# Designing a minibinder for a Tylenchina MSP domain protein

The target is an MSP domain and PapD-like domain-containing protein from Tylenchina.

Target sequence: MSLNIDPPSSTFDAVKGGLNKHTIVNTTDKRHAFKIKCSNNTSYRVSSVYGFVDANGKKTIDVHRLPGGAPGPDRFVVQWAEVPNEESDPKAPFLAQAQSGEVVFNVEAKAGEEKKE

Starting binder: SEEEEEERQFLEVVRTYERFIRIHESLLRRAERGEDVGGLTVEQLRENLRALRENLRAFLEEPSFQPEPV

The predicted pose of the binder on its target:
């Protein structure tokens, strides 16, 4: 009925950083614009902060954690708005404060491997 | 669109650096175990890795890839 995120969570090495992929899955017949928000936007970068997901389509977001920073959980919020096919600017509905929804996915940064003595 | 072009640049640059980093990490592990890796020293491999990681980090710090705060 709405957007879903696959997978809904992933893990990173906090010190080394890394790259994980999360796919926005649109099972509706409505094109969506999206904006990506994060509870820790210092440690993470994404391949698309704004974009579109076609009707009955998918959009994969690469999520990169920068090296360093504290371990712990963080949340990404994908804010979305339904848009007509003619819309060319994915920022427009958010600037206009159009009616929107949200879907989330979670990440956790772990302190890295412990060496056994 | 501008967003699509930025996404393509992100993917291309990140994939290229990750490939070179992985190659150097493999060579470094082999050199640290005492293997001869084409005459490269552990110190040379560590310096190359540091530079690659610094360059990738600098690229990733560009604001266009930073998600918005919650």

All structures and binding effects described here are computed predictions, not measurements.

## The binder's helices

Step 1 makes the mutation Phe10→Pro in the binder's first helix, and it is predicted to destabilize the complex severely. Phe10 rests against the target's Val46 and Ser47, while the proline variant cannot be placed reliably on the target. Proline both removes the aromatic ring and interrupts helical hydrogen bonding, and either could be responsible. The starting design remains the current lead.

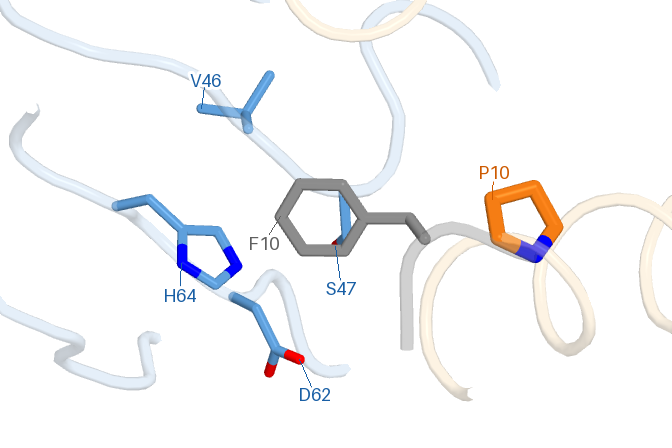
Phe10→Pro beside the target's Val46 and Ser47, with the old side chain in gray, the new one in orange and target residues in blue. These views use one predicted model apiece and draw its polar contacts as dashes; the description keeps to bonds found in a majority of the models.

Step 2 tries Leu11→Pro, one residue along, and ranks about level with the current lead, which stays. Both side chains lie against the target's Asp62. The binder's Phe10 gains contact with the target's Arg45 and His64, while its Glu3 and Arg57 lose interactions. Proline is apparently tolerable in this part of the helix, which suggests that the missing ring mattered in step 1.

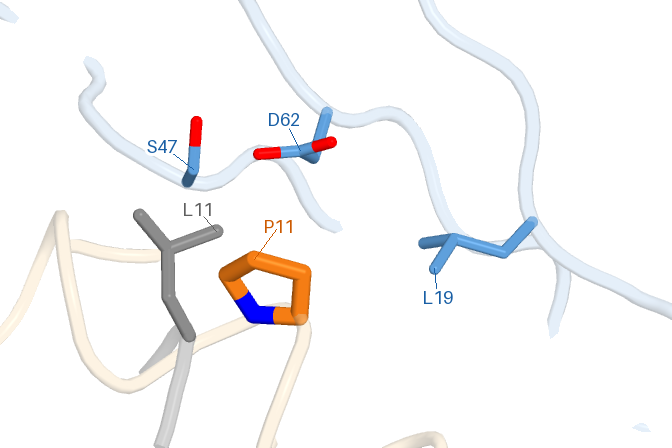
Leu11→Pro with the target's Leu19, Ser47 and Asp62.

In step 3, Leu60→Met in the second helix ranks far worse. Leu60 nestles among the target's Arg45, His64 and Leu66, and its backbone hydrogen-bonds to Arg45. With methionine, no dependable binding arrangement emerges. Both residues are hydrophobic, so this spot may need leucine's compact, branched shape.

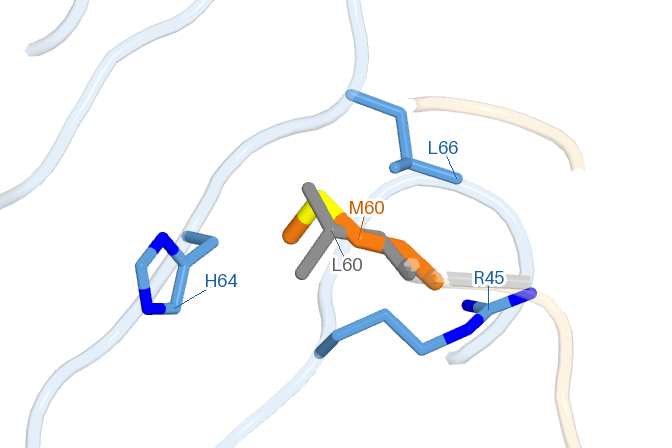
Leu60→Met with the target's Arg45, His64 and Leu66.

## The tail and the first helix

Step 4 combines Phe10→Asn, Leu60→Gln, Pro67→Leu and Glu68→Leu, and the set is predicted to destabilize the complex. The first two turn hydrophobic contacts polar. In the binder's C-terminal tail, Pro67 had fitted against the target's Ile36, Lys37, Cys38, Asn41 and Tyr44, and Glu68 had a salt bridge to the target's Lys35 and a hydrogen bond to its Tyr50. The variant's position is uncertain, and no single mutation can be blamed.

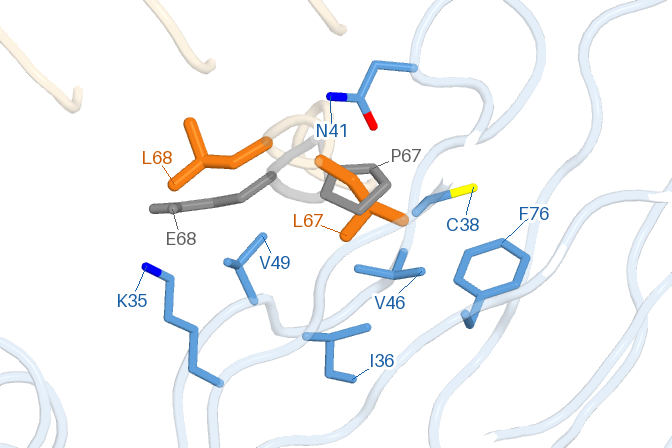
Pro67→Leu and Glu68→Leu near the target's Lys35, Ile36, Cys38 and Asn41.

Step 5 takes Phe10→Asn alone, and it ranks far worse than the current lead. Again the binder has no well-defined placement. A small polar amide probably cannot replace the ring's broad contact with the target's Val46 and Ser47.

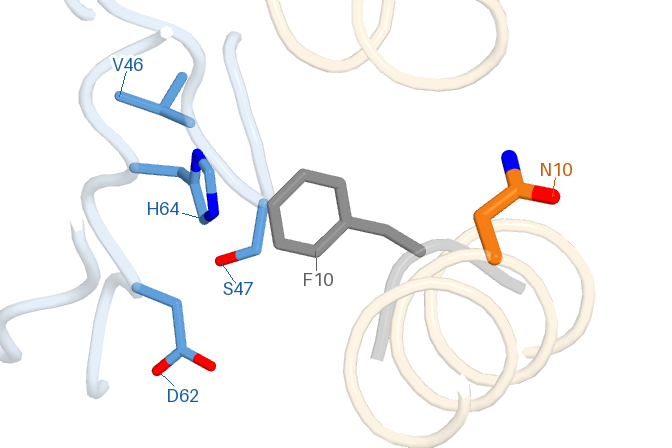
Phe10→Asn, laid onto the earlier design's pose, beside the target's Val46 and Ser47.

Gln66→Trp, in the tail, ranks worse at step 6. Tryptophan still leans on the target's Asn41 and Arg45, but glutamine's hydrogen bond to the Asn41 backbone disappears, as does a contact between the binder's Glu7 and the target's Ser47. A well-placed polar group seems to be worth more here than bulk.

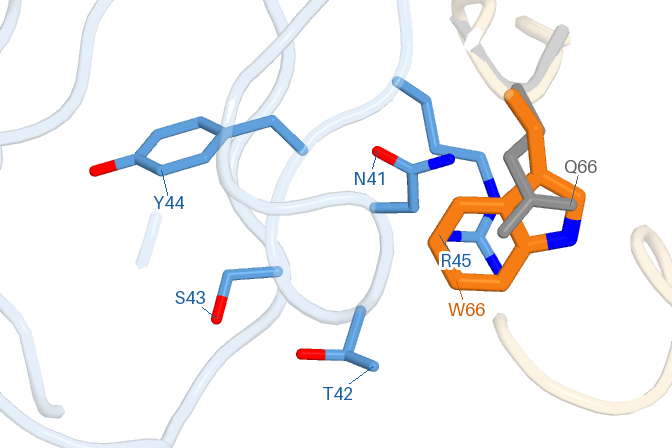
Gln66→Trp with the target's Asn41, Tyr44 and Arg45.

With Phe10→Ser, step 7 is predicted to destabilize the complex greatly. The modelled binder finds no settled position. Serine is small and polar, and would likely leave bare the surface that phenylalanine covers at the target's Val46 and Ser47.

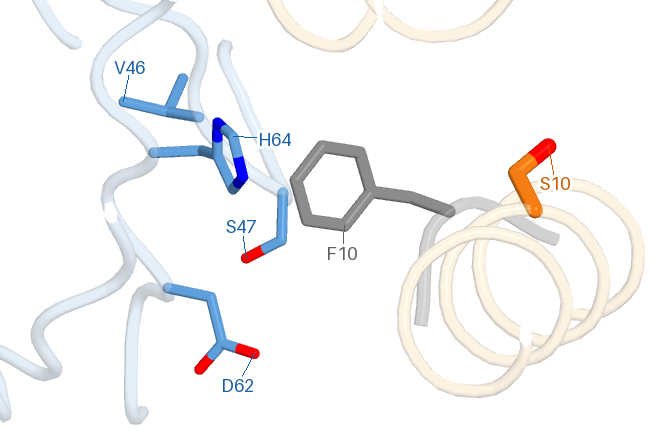
Phe10→Ser, laid onto the earlier design's pose, near the target's Val46 and Ser47.

Step 8 brings in Phe10→Met, which ranks far worse. Methionine is sizeable and hydrophobic, yet the binding geometry is too uncertain to assign it contacts. Its flexible chain may be a poor substitute for a rigid ring against the target's Val46 and Ser47.

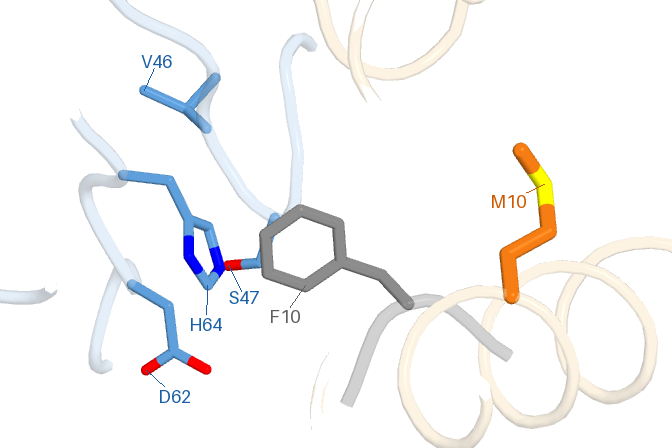
Phe10→Met with the target's Val46, Ser47, Asp62 and His64.

For step 9 the mutation is Phe10→Ile, and a large destabilization of the complex is predicted. This branched side chain gives no trustworthy placement either. Since polar and aliphatic replacements all fare badly, the starting arrangement seems to rely on phenylalanine's size and flat shape. The current lead is still the starting design.

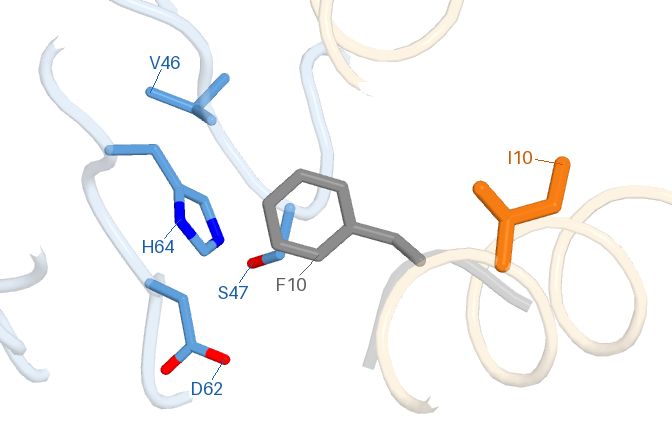
Phe10→Ile with the target's Val46, Ser47, Asp62 and His64.

## Along the helices and into the tail

Step 10 bundles Leu56→Thr, Ser64→Met, Pro67→Leu and Val70→Thr, and ranks worse. The binder's Leu56 and Ser64 only graze the target, at His64 and Val49 respectively. Its Pro67 is closely engaged, and its Val70 lies along the target's Lys37, Cys38 and Ser39. The variant cannot be positioned with confidence. Disturbing the tail is a plausible cause, but the mutations are not tested separately.

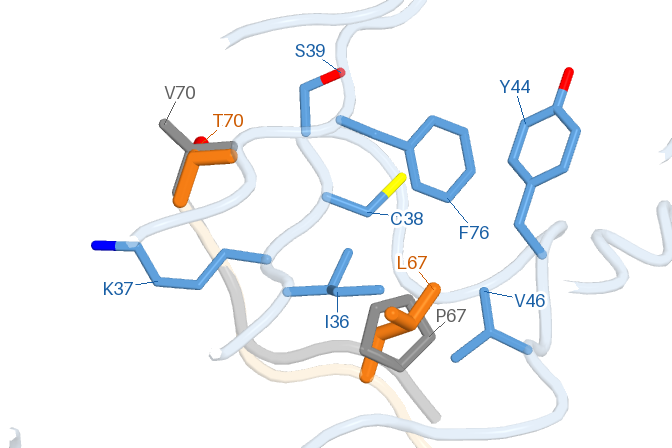
Pro67→Leu and Val70→Thr near the target's Ile36, Lys37, Cys38 and Ser39.

Step 11, Glu18→Leu in the first helix, is predicted to destabilize the complex. Glutamate hydrogen-bonds to the target's His64, whereas leucine merely brushes that residue and the target's Leu19. The binder's Glu7 also loses its contact with the target's Ser47. So little hydrophobic contact probably cannot repay the lost hydrogen bond.

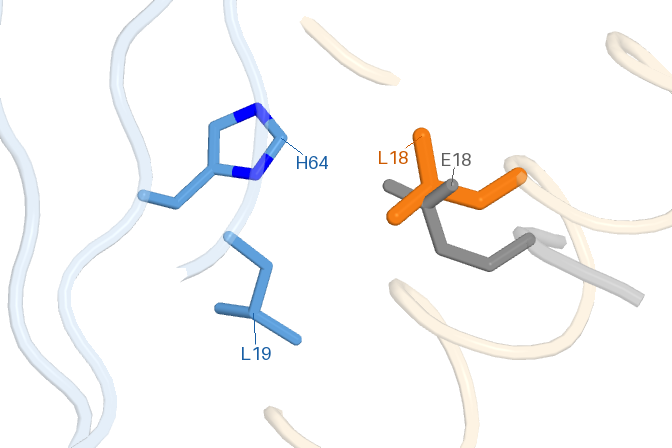
Glu18→Leu with the target's Leu19 and His64.

Leu56→Pro, Arg57→Leu, Phe65→Leu and Val70→Ile arrive together in step 12, and the variant ranks far worse. It has no reliable bound structure. Proline may distort the second helix, and leucine cannot reproduce Arg57's hydrogen bond to the backbone of the target's Pro67. In the tail, Phe65 had touched the target's Arg45 and Val70 its Lys37 to Ser39, but each mutation's share in the result is unknown.

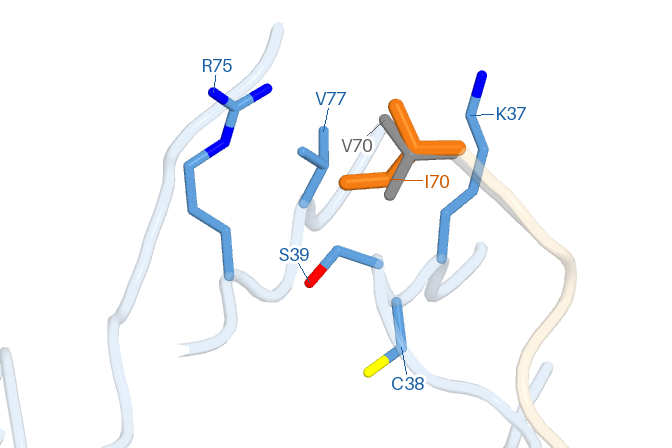
Val70→Ile with the target's Lys37, Cys38, Ser39, Arg75 and Val77.

Step 13 changes only the tail, with Phe65→Glu, and is predicted to stabilize the complex greatly. Phenylalanine lay against the target's Arg45 and made a backbone-to-backbone hydrogen bond with its Val46. Glutamate keeps that bond, touches the target's Val49 and hydrogen-bonds to the Val49 backbone, which a phenyl ring cannot do.

The binder also settles into a different position. Its Glu12 now forms a salt bridge with the target's Arg45, its Val13 touches the same arginine, and its Glu2 pairs with the target's Lys91. Its Glu3 no longer sits near the target's like-charged Asp89. The gain may owe as much to this rearrangement as to the new hydrogen bond. This variant becomes the current lead.

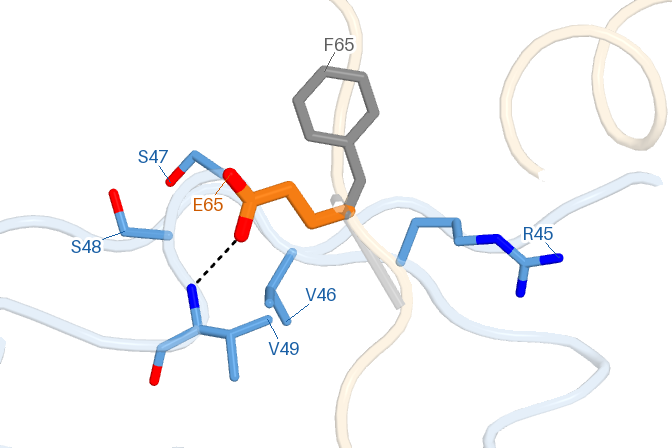
Phe65→Glu with the target's Arg45, Val46, Ser48 and Val49.

## The target's Pro67 and the tail's binding site

In step 14, Phe20→Val in the first helix ranks better. Phenylalanine touches the target's Pro67 and Gly68, while valine touches only the proline. A salt bridge from the binder's Glu47 to the target's Lys16 is lost as well, so the contacts do not explain the gain. The new current lead carries both Glu65 and Val20.

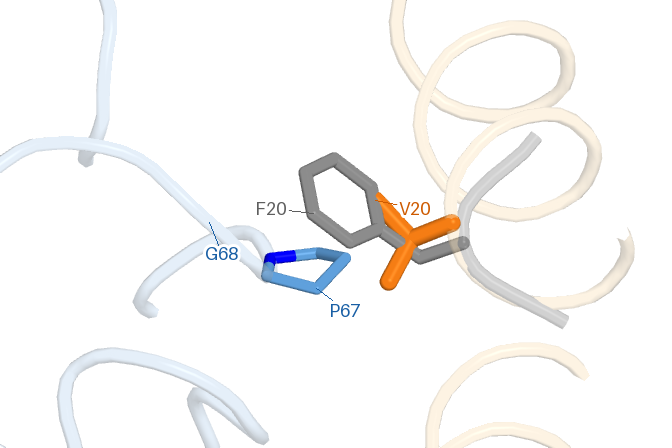
Phe20→Val with the target's Pro67 and Gly68.

Step 15 introduces Ser64→Leu at the base of the tail and is predicted to destabilize the complex sharply. In the current lead, serine sits against the target's Arg45 and Val46 and hydrogen-bonds to its His64. Leucine instead meets the target's Val49, with its backbone bonding to the target's Asn41. The binder's Tyr17 and Phe59 both lose touch with the target's His64, suggesting that a larger, nonpolar residue pulls the interface out of alignment.

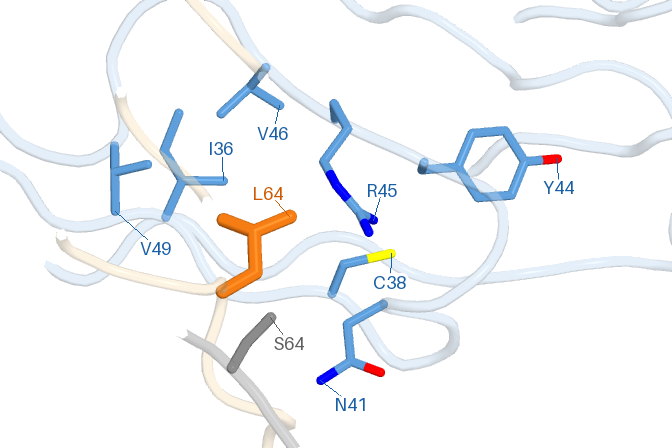
Ser64→Leu, with the old binder laid onto the new pose, near the target's Asn41, Arg45, Val46 and Val49.

Step 16 joins Glu18→Arg, Ala58→Ile, Ser64→Leu and Val70→Glu, and the combination ranks far worse. Neither residue at binder position 18 holds a lasting contact in these models, and Ile58 only skims the target's Val46. Leu64 tucks against the target's Cys38, Val46, Val49 and Phe76, but Glu70 abandons valine's contacts, including its backbone pairing with Cys38. The binder's Glu12 salt bridge goes, as do the Tyr17 and Phe59 contacts with the target's His64. Ser64→Leu was very costly alone and could account for much of this.

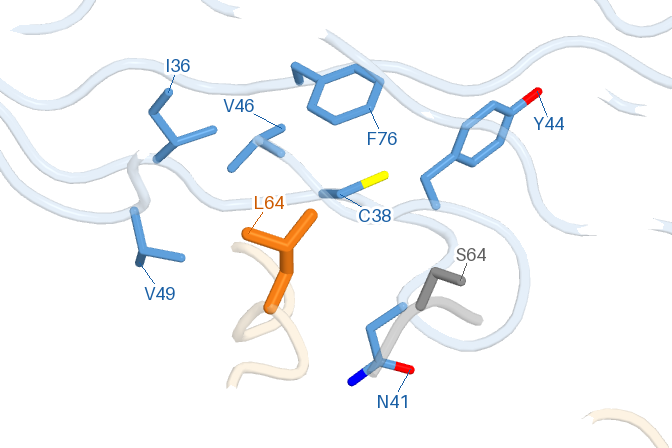
Ser64→Leu, with the old binder laid onto the new pose, near the target's Cys38, Val46, Val49 and Phe76.

Near the tail's tip, step 17 makes Pro69→Trp, which is predicted to destabilize the complex. Proline lightly touches the target's Lys37, Cys38 and Asn41. Tryptophan rests against Asn41, but the binder's Glu65 loses its hydrogen bond to the target's Val49 backbone. Proline's rigidity may help keep the tail in line.

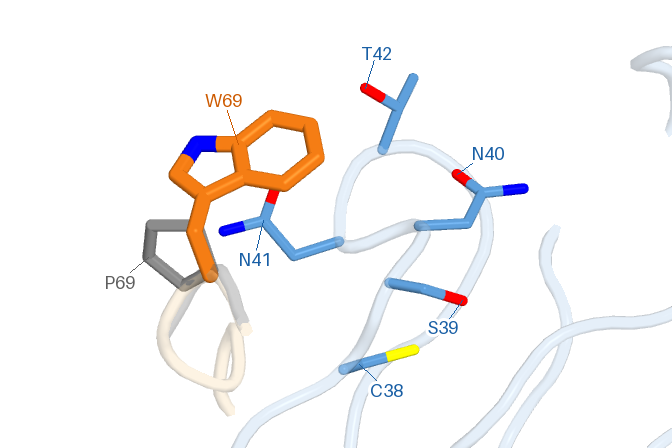
Pro69→Trp with the target's Cys38, Ser39, Asn40 and Asn41.

## The edges of the interface

Step 18 places Gly39→Glu in the loop between the binder's helices, and the ranking is essentially unchanged. Glycine has only a glancing contact with the target's Glu114, and glutamate finds no stable partner, so this position seems to contribute little. The current lead is kept.

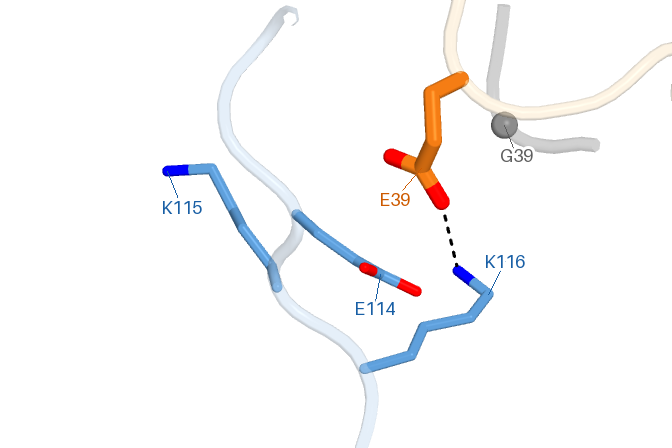
Gly39→Glu with the target's Glu114, Lys115 and Lys116.

Step 19 combines Glu2→Arg, Leu52→Phe, Glu62→Lys and Val70→Ile, and is predicted to stabilize the complex. Lys62 replaces a like-charge encounter with the target's Asp62 by a salt bridge. Phe52 keeps leucine's contacts with the target's Lys16 and Pro67 and adds Val15. Ile70 preserves valine's interactions and reaches the target's Arg75 and Val77. The binder's Glu47 also regains its salt bridge to Lys16.

Against that, Arg2 gives up the salt bridge to the target's Lys91, and side-chain contacts of the binder's Asn48 and Glu65 are lost. Charge matching and fuller packing plausibly outweigh these costs, though no mutation can be credited alone. All four are carried forward.

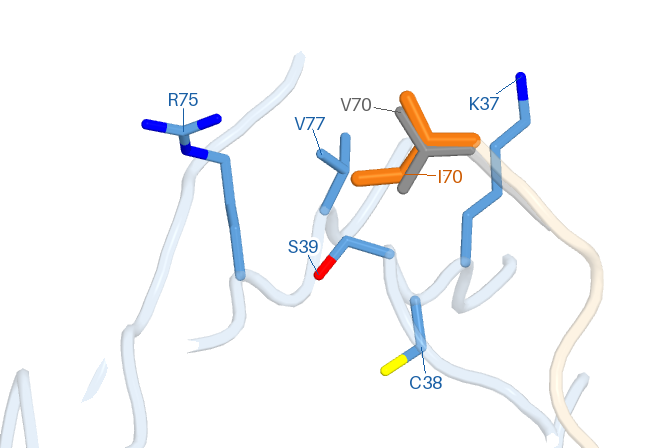
Val70→Ile with the target's Lys37, Cys38, Ser39, Arg75 and Val77.

## What this target wants

The best design is the one from step 19, carrying Glu2→Arg, Phe20→Val, Leu52→Phe, Glu62→Lys, Phe65→Glu and Val70→Ile. It ranks far better than the start, and its interface is predicted with confidence.

Final binder: SREEEEERQFLEVVRTYERVIRIHESLLRRAERGEDVGGLTVEQLRENLRAFRENLRAFLEKPSEQPEPI

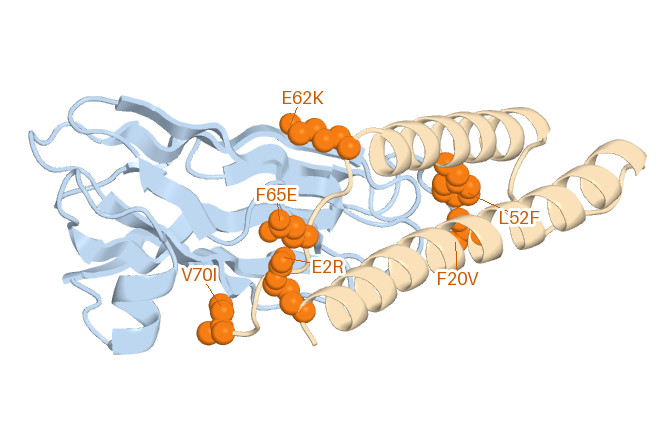
The whole final complex, with the target in pale blue, the binder in pale orange and side chains that differ from the start as orange spheres.

The predictions favor a tail that pairs its backbone with the target's Ile36, Cys38 and Val46. Its side chains suit a mixed surface: small, polar Ser64 bonds to the target's His64, Glu65 and Gln66 bond to the target's backbone, and Glu68 meets the target's Lys35 and Tyr50. The binder's compact Pro67 and branched Ile70 supply nonpolar contact around the target's Lys37 and Cys38.

On the helices, the models favor Val13, Thr16, Tyr17, Val20, Phe52 and Phe59 covering the target's His64, Leu66 and Pro67. Complementary charges surround them, with the binder's Glu12, Glu47 and Lys62 facing the target's Arg45, Lys16 and Asp62 respectively.

The predictions argue against leucine at binder position 64 and tryptophan at 66 or 69. They also disfavor replacing Phe10, Glu18 or Leu60, although that evidence comes from the starting arrangement and none of them is a main contact in the final one. Above all, they warn against trading a well-placed hydrogen bond for hydrophobic bulk.